How can a small helical protein hold on to a surface that mixes aromatic rings and aliphatic side chains with amides and charged groups? Covering the greasy parts releases water, but any polar group buried along the way needs a new partner. That is the problem posed by this site on a MurR/RpiR family transcriptional regulator from Bacillaceae.

The target sequence is: MEYLAENLIYGIECSMSKFTRTEEELAKYILQQPDEVSQLTISQIAKKLHISPATITRFCQKLTFSGFNEFRHELKRFVDLQNTPTIMKNIKQVDYFAKLYQDHLEPV

The starting binder, a 76-residue miniprotein, is: SQKEILFRQILALGKQGKFKEVVKVGMEFLKLAEAEAKTPKEKRHFKDLAFPIANIAKNNGMKKEEDEIIAAIKAQ

Predicted complex (target, then binder):
């Protein structure tokens, strides 16, 4: 979902205080090089940062993803959104805001 | 309620493409939502509402407003 992809960076930044030192290094790499990370396998990232694939999986799960593949799909969507016209991104954010507020007011 | 008035203003401004004004009115909305957020569920809902407003601020070069909204998210 496009709005989740735009929120990904804020989600990482706002969770920084809950990361271990190793997870913080992974988070910083993702924030600095999102396009590169979106194109790498879990093994390639693990080798590059000298960490285990299990560490990467747990990091993604702390961000509420099932694992790295789901996280990478959302990261790819974020990278693709960098080429989206600003007016379209703004429209989608207003629509998402409206949906969240309206759904909160209504019973399940 | 005051939140409902602000919500409708946000929608109208968004339809007019006045996204900087969406951010300014959205920040007023978020102050009310923050003050009302007492339970963990309400605090999570506040953060969910704040992210799209922060993104719009970022998209429109409103760094001061973006930073203020992110600080409010981190405070929850």
């Amino acid at each position: 979902m496009e709005y989740l992809a735009e929120n990904l960076i804020y989600g990482i930044e706002c969770s920084m205080s809950k990361f271990t030192r190793t997870e913080e290094e992974l988070a910083k790499y993702i924030l600095q090089q999102p396009d590169e990370v979106s194109q790498l396998t879990i093994s390639q990232i693990a080798k590059k940062l000298h960490i285990s694939p299990a560490t990467i999986t747990r990091f993604c799960q702390k961000l509420t993803f099932s694992g790295f593949n789901e996280f990478r799909h959302e990261l790819k969507r974020f990278v693709d959104l960098q080429n989206t016209p600003t007016i379209m991104k703004n429209i989608k954010q207003v629509d998402y805001f409206a949906k969240l507020y309206q759904d909160h007011l209504e019973p399940v | 309620s005051q939140k409902e008035i602000l919500f409708r203003q946000i929608l109208a401004l968004g339809k007019q493409g006045k996204f900087k004004e969406v951010v300014k009115v959205g920040m007023e909305f978020l102050k009310l939502a923050e003050a009302e957020a007492k339970t963990p569920k309400e605090k999570r809902h506040f953060k969910d509402l704040a992210f799209p407003i922060a993104n719009i601020a970022k998209n429109n070069g409103m760094k001061k407003e973006e930073d203020e909204i992110i600080a409010a998210i981190k405070a929850q």

The structures and binding effects described here are all computed, not measured. Each step mutates the baseline, meaning the best design so far, and is compared with it. Mutated residues always belong to the binder, and the partners they touch belong to the target.

Q: Binder E66, in helix 4, lies against target Y10 and hydrogen-bonds to it. What does E66F do?

A: Predicted affinity falls, so the baseline stays. F66 finds no steady partner, although binder N55 gains a hydrogen bond to target Q93. Phenylalanine cannot replace the carboxylate's bond to the tyrosine, which probably explains the loss.

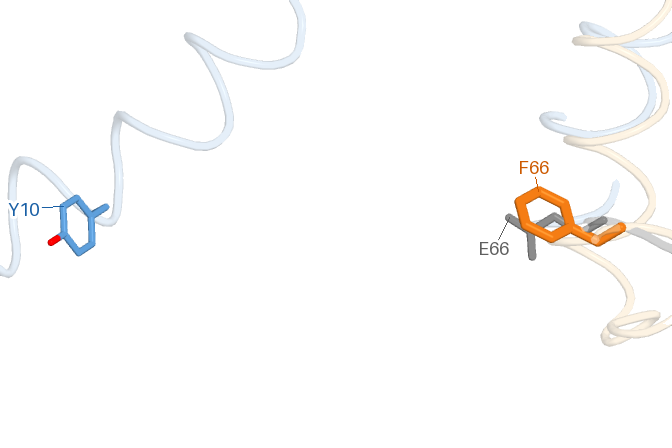
E66F beside target Y10, with the old side chain in gray, the new one in orange and target residues in blue. Dashes in these pictures mark polar contacts in a single prediction; some don't hold up in repeat predictions, and the text doesn't count them.

Q: Binder E4, in helix 1, only grazes target Y101 and L105. What happens with E4L?

A: Predicted affinity hardly moves, and the mutation is dropped. L4 merely brushes Y101, apparently too peripheral for added hydrophobicity to count.

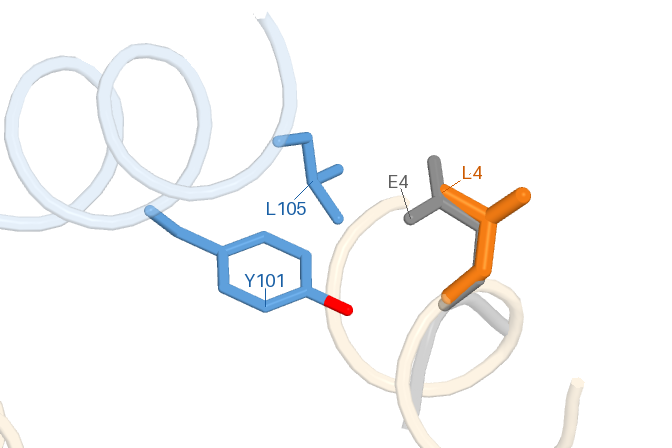
E4L with target Y101 and L105.

Q: Neither K15 in helix 1 nor E65 in helix 4 steadily touches the target. What about K15S with E65D?

A: The variant scores level with the baseline and is not kept. Both new residues also stay clear of the target, which fits the result.

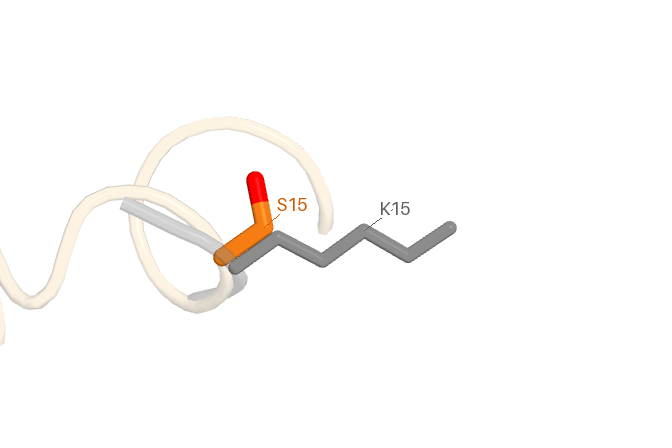
K15S, with no target residue near enough to draw.

Q: F7, in helix 1, rests on target F97, A98, Y101 and Q102, while P52, in helix 3, meets Q93, Y96 and F97. How do F7E and P52L fare together?

A: Predicted affinity rises, making this the new baseline. E7 retains only Y101, and L52 covers Y96 and F97. Elsewhere, binder V22 reaches target V94, binder H45 reaches L100, and binder D48 forms a backbone hydrogen bond with N7. Removing a proline may let helix 3 settle better, but neither mutation can be credited alone.

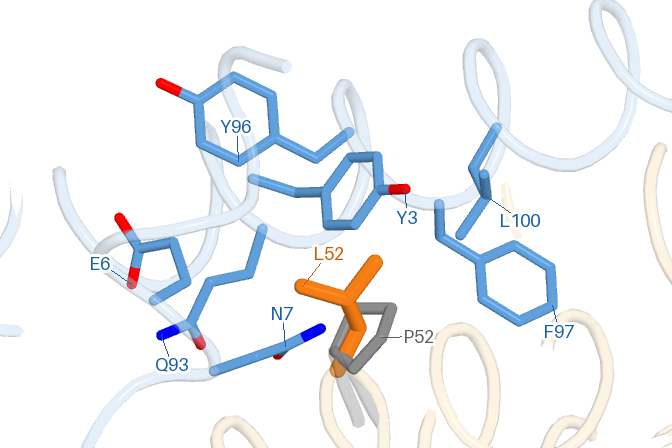
P52L among target residues including Q93, Y96 and F97.

Q: In helix 3, D48 hydrogen-bonds to target Y3 and N7, and L49 nestles among F97, L100 and Y101. N59 touches T86 and hydrogen-bonds to N90 and Q93. What follows from D48N, L49F and N59D?

A: The trio is predicted to diminish binding and is discarded. N48 shifts to L100, F49 adds H104, and D59 forms a salt bridge with K89. The original hydrogen bonds at 48 and 59 disappear, a loss that may outweigh the gains.

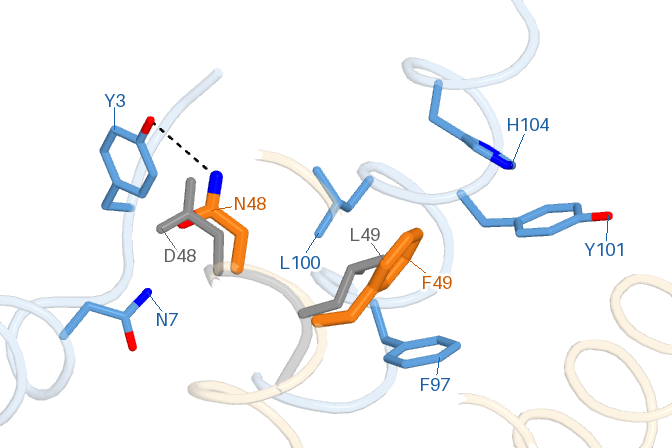
L49F and D48N with target Y3, N7, F97, L100, Y101 and H104.

Q: Also in helix 3, I53 leans on target F97, while N55 touches Y10 and Q93 and hydrogen-bonds to the backbone of E6. What do I53R and N55H bring?

A: Predicted affinity is far lower, and the baseline holds. No reliable bound arrangement emerges. Placing arginine's charge in a hydrophobic contact is a plausible cause, though the histidine may contribute.

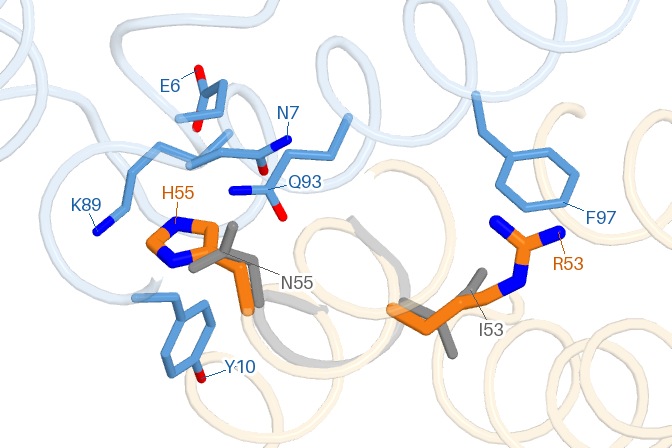
N55H and I53R overlaid on the earlier design's pose, near target E6, Y10, Q93 and F97.

Q: E4 grazes target Y101, E7 rests against it, and F19 in helix 2 covers I87, N90, I91 and V94. Where do E4F, E7N and F19H lead?

A: The variant scores below the baseline and is set aside. F4 reaches P107 and N7 of the binder keeps Y101. H19 hydrogen-bonds to N90 but gives up I91 and V94, so lost hydrophobic cover may be responsible.

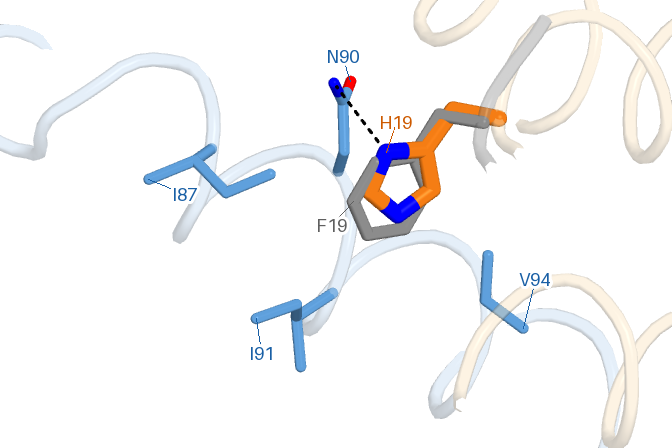
F19H with target I87, N90, I91 and V94.

Q: N55 sits against target Y10 and Q93, bonded to the backbone of E6. What does N55K do by itself?

A: Predicted affinity falls sharply, so N55 stays. The binder can no longer be placed with confidence. Despite the acidic E6 nearby, this spot probably shields lysine's charge from water at too high a cost.

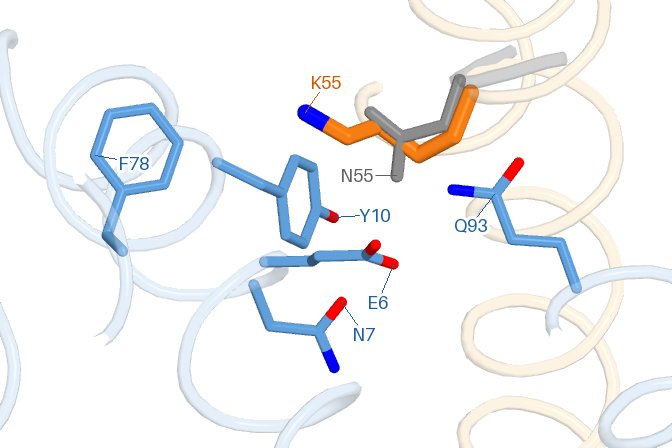
N55K with target residues including E6, N7, Y10 and Q93.

Q: S1, at the binder's tip, skims target Y101. In helix 3, H45 contacts L100 and H104, and N60 hydrogen-bonds to N90. What comes of S1M, H45S and N60Q?

A: They are expected to reduce affinity greatly and are not adopted. The binder's M1 has no steady partner, S45 touches L105 instead, and Q60 scarcely reaches N90. Binder L49 also loses Y101, and binder N59 its bond to Q93. The interface seems to loosen in several places at once.

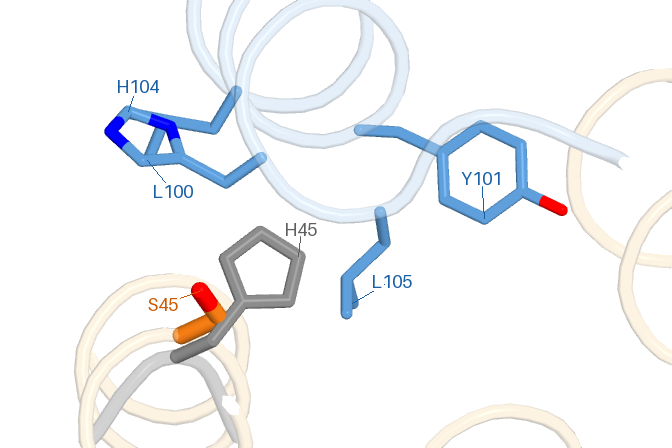
H45S with target L100, Y101, H104 and L105.

Q: Along helix 3, E42 brushes target H104, D48 hydrogen-bonds to Y3 and N7, and L52 covers Y96 and F97. What is the effect of E42V, D48H and L52T?

A: The set is predicted to boost binding, and all three enter the baseline. V42 remains marginal, T52 keeps the same partners, and H48 lies against target M1, Y3 and L100. Binder F51 gains Y3, binder I70 gains C14 and binder N55 bonds to N7, while contacts with target I91 and V94 fade. Better cover of the target's N-terminal end may help, though the individual contributions are unresolved.

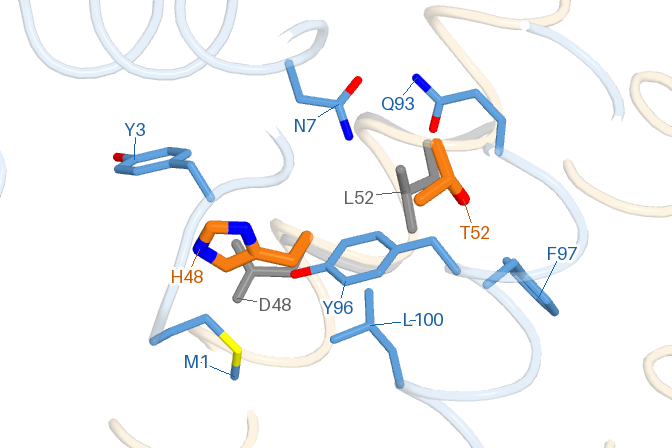
L52T and D48H with target residues including M1, Y3, Y96, F97 and L100.

Q: N55 now hydrogen-bonds to target N7 and the E6 backbone, while touching Y10 and Q93. How does N55M compare?

A: Predicted affinity is higher, and M55 joins the baseline. It fits against E6, N7, I9, Y10 and Q93, and binder N59 gains a hydrogen bond to E6. A long, flexible, uncharged side chain seems to fill this space well enough to repay the lost hydrogen bonds.

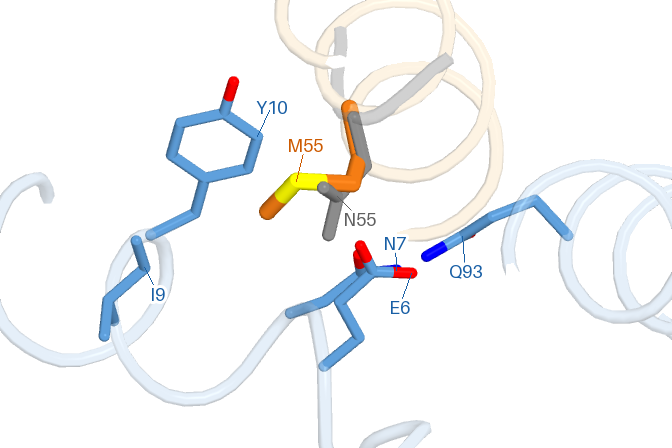
N55M with target E6, N7, I9, Y10 and Q93.

Q: E4 now makes a backbone hydrogen bond with target Y101, I10 in helix 1 touches F97, and I56 in helix 3 meets Q93. What about E4R, I10N and I56P?

A: This variant scores far below the baseline and is dropped, with no trustworthy model of the complex. Proline could disrupt helix 3, and asparagine could weaken the hydrophobic contact with F97.

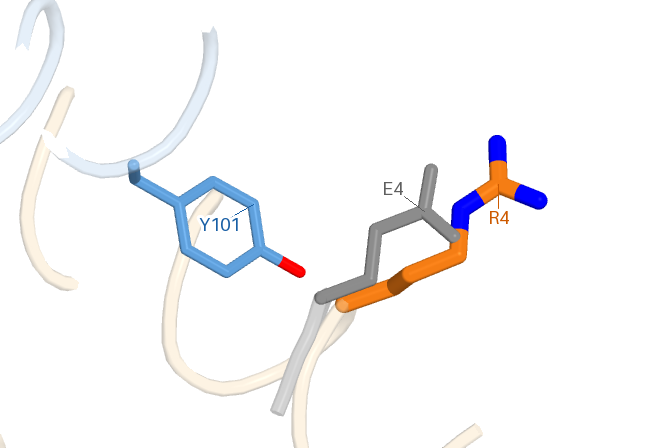
E4R overlaid on the earlier design's pose, beside target Y101.

Q: E7 touches target Y101, L11 in helix 1 touches A98, and F19 rests on N90 and V94. What results from E7M, L11K and F19R?

A: Predicted affinity falls steeply, leaving the baseline unchanged. The binder's placement becomes uncertain, perhaps because positive charges now face the nonpolar V94 and A98.

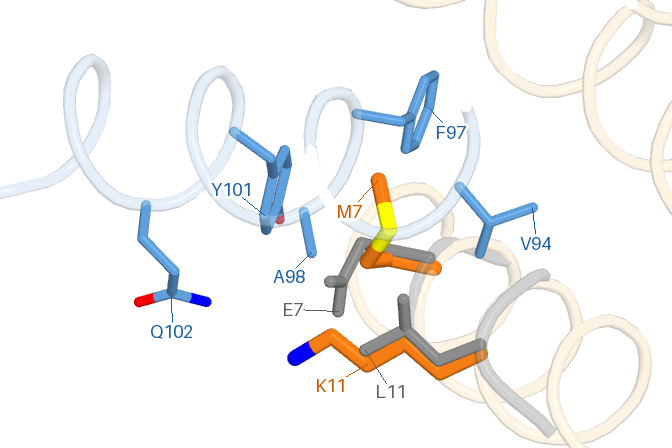
E7M and L11K overlaid on the earlier design's pose, near target V94, F97, A98 and Y101.

Q: I56 lies against target Q93. What does I56T change?

A: Predicted affinity is about the same, and I56 is retained. T56 only skims N90 and Q93. Binder N60 gains a bond to N90 as binder N59 loses one, so the rearrangements may roughly cancel.

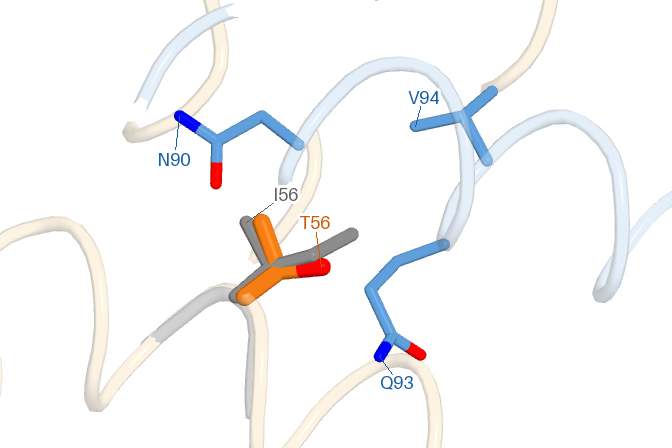
I56T with target N90, Q93 and V94.

Q: L11 rests on target A98. How does L11M perform?

A: It scores alongside the baseline and is not carried forward. M11 reaches V94 as well as A98, but the two hydrophobic side chains appear to serve equally here.

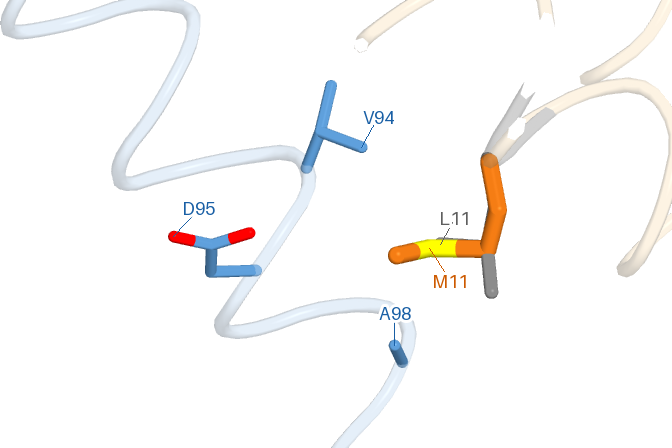
L11M with target V94, D95 and A98.

Q: N59 touches target T86 and hydrogen-bonds to E6 and N90. What happens with N59D alone?

A: It is predicted to diminish binding severely, so N59 remains. D59 keeps T86 but loses the hydrogen bonds and brings its negative charge close to E6, while binder M55 slips off I9. Repulsion probably adds to the cost of losing an amide donor; those amide bonds also vanished in the earlier variant carrying D59.

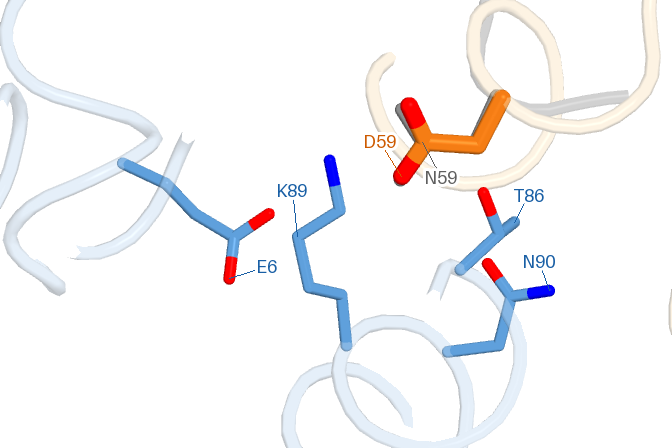
N59D with target E6, T86, K89 and N90.

Q: G14, in helix 1, just reaches target V94. H45 touches M1 and H104 and bonds to the L100 backbone, and M55 spans E6, N7, I9, Y10 and Q93. What do G14S, H45F and M55L do?

A: Predicted affinity is much lower, and none is kept. S14 meets V94, F45 touches H104 and L105 without the hydrogen bond, and L55 misses N7 and I9. Binder N59 also loses E6. Leucine's shorter reach and the missing bonds are all possible causes.

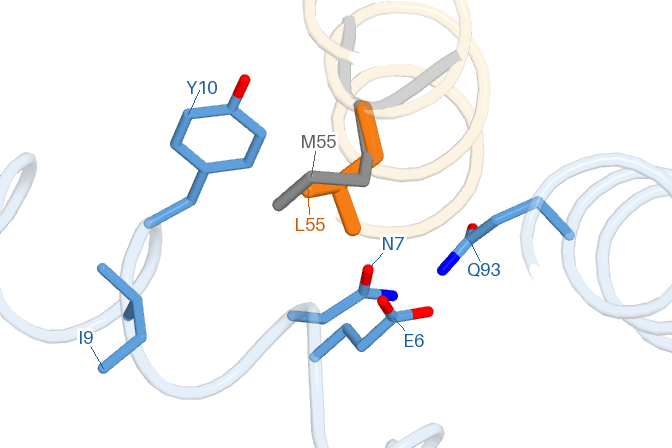
M55L with target E6, N7, I9, Y10 and Q93.

Q: G14 grazes target V94, F29 in helix 2 lies against F97 and Y101, and M55 fills the space beside I9 and Y10. What about G14F, F29R and M55A?

A: The combination is expected to reduce affinity drastically and is discarded. No dependable binding geometry is found. Crowding at 14, a buried charge at 29 or a cavity at 55 could each be responsible.

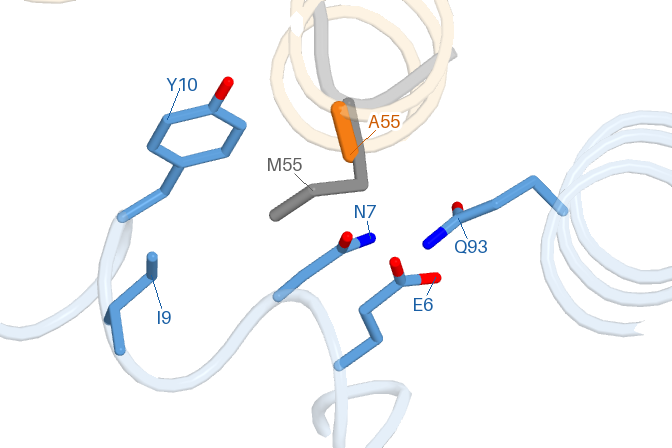
M55A overlaid on the earlier design's pose, with target E6, N7, I9, Y10 and Q93.

Q: I10 contacts target F97, I56 contacts Q93, and E66 hydrogen-bonds to Y10. How do I10V, I56F and E66L turn out?

A: They score far below the baseline, which stands. The complex cannot be modelled convincingly. Like phenylalanine earlier, leucine at 66 cannot hydrogen-bond through its side chain, though the size changes at 10 and 56 may also matter.

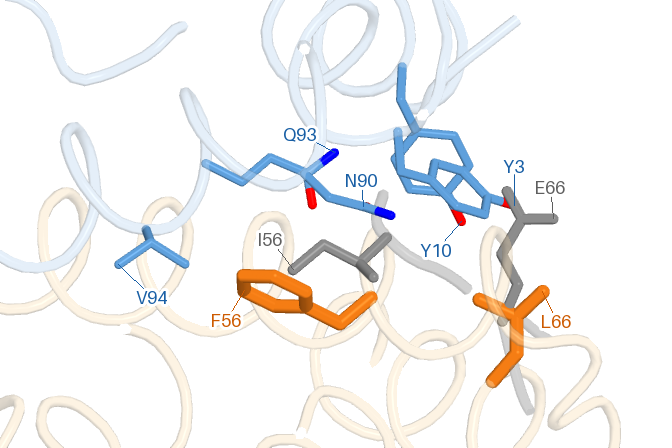
I56F and E66L with target residues including Y10, N90, Q93 and V94.

The best design overall is the one produced by N55M: SQKEILERQILALGKQGKFKEVVKVGMEFLKLAEAEAKTPKVKRHFKHLAFTIAMIAKNNGMKKEEDEIIAAIKAQ

It differs from the start by F7E, E42V, D48H, P52T and N55M. Its interface is modelled with confidence, and its predicted affinity is far higher than the starting binder's.

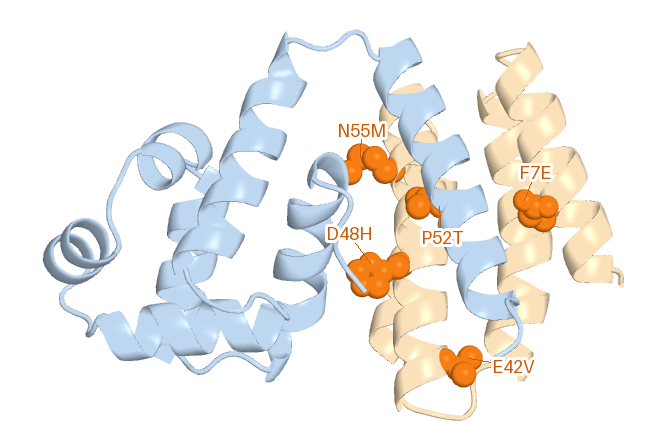
The whole final complex, with the target pale blue, the binder pale orange and side chains that differ from the start as orange spheres.

For this target, the predictions favor hydrophobic cover of two aromatic landmarks. Target F97 is surrounded by binder I10, F29, L49, T52 and I53. Target Y10 is held by binder F51, A54, M55 and I70, with glutamate at 66 supplying a hydrogen bond. Position 55 does best with methionine, which reaches target I9, and position 59 with a neutral amide between target E6 and N90. Histidines at 45 and 48 near target L100, and phenylalanine at 19 over V94, also belong to the favored design, though they were only tested alongside other mutations.

The predictions argue against lysine at 55, aspartate at 59 and phenylalanine at 66. Less directly, they discourage proline within helix 3 and positive charges on the hydrophobic face. Peripheral positions such as 4, 15 and 65 made little difference with the mild substitutions tried, and an extra contact alone does not guarantee higher predicted affinity.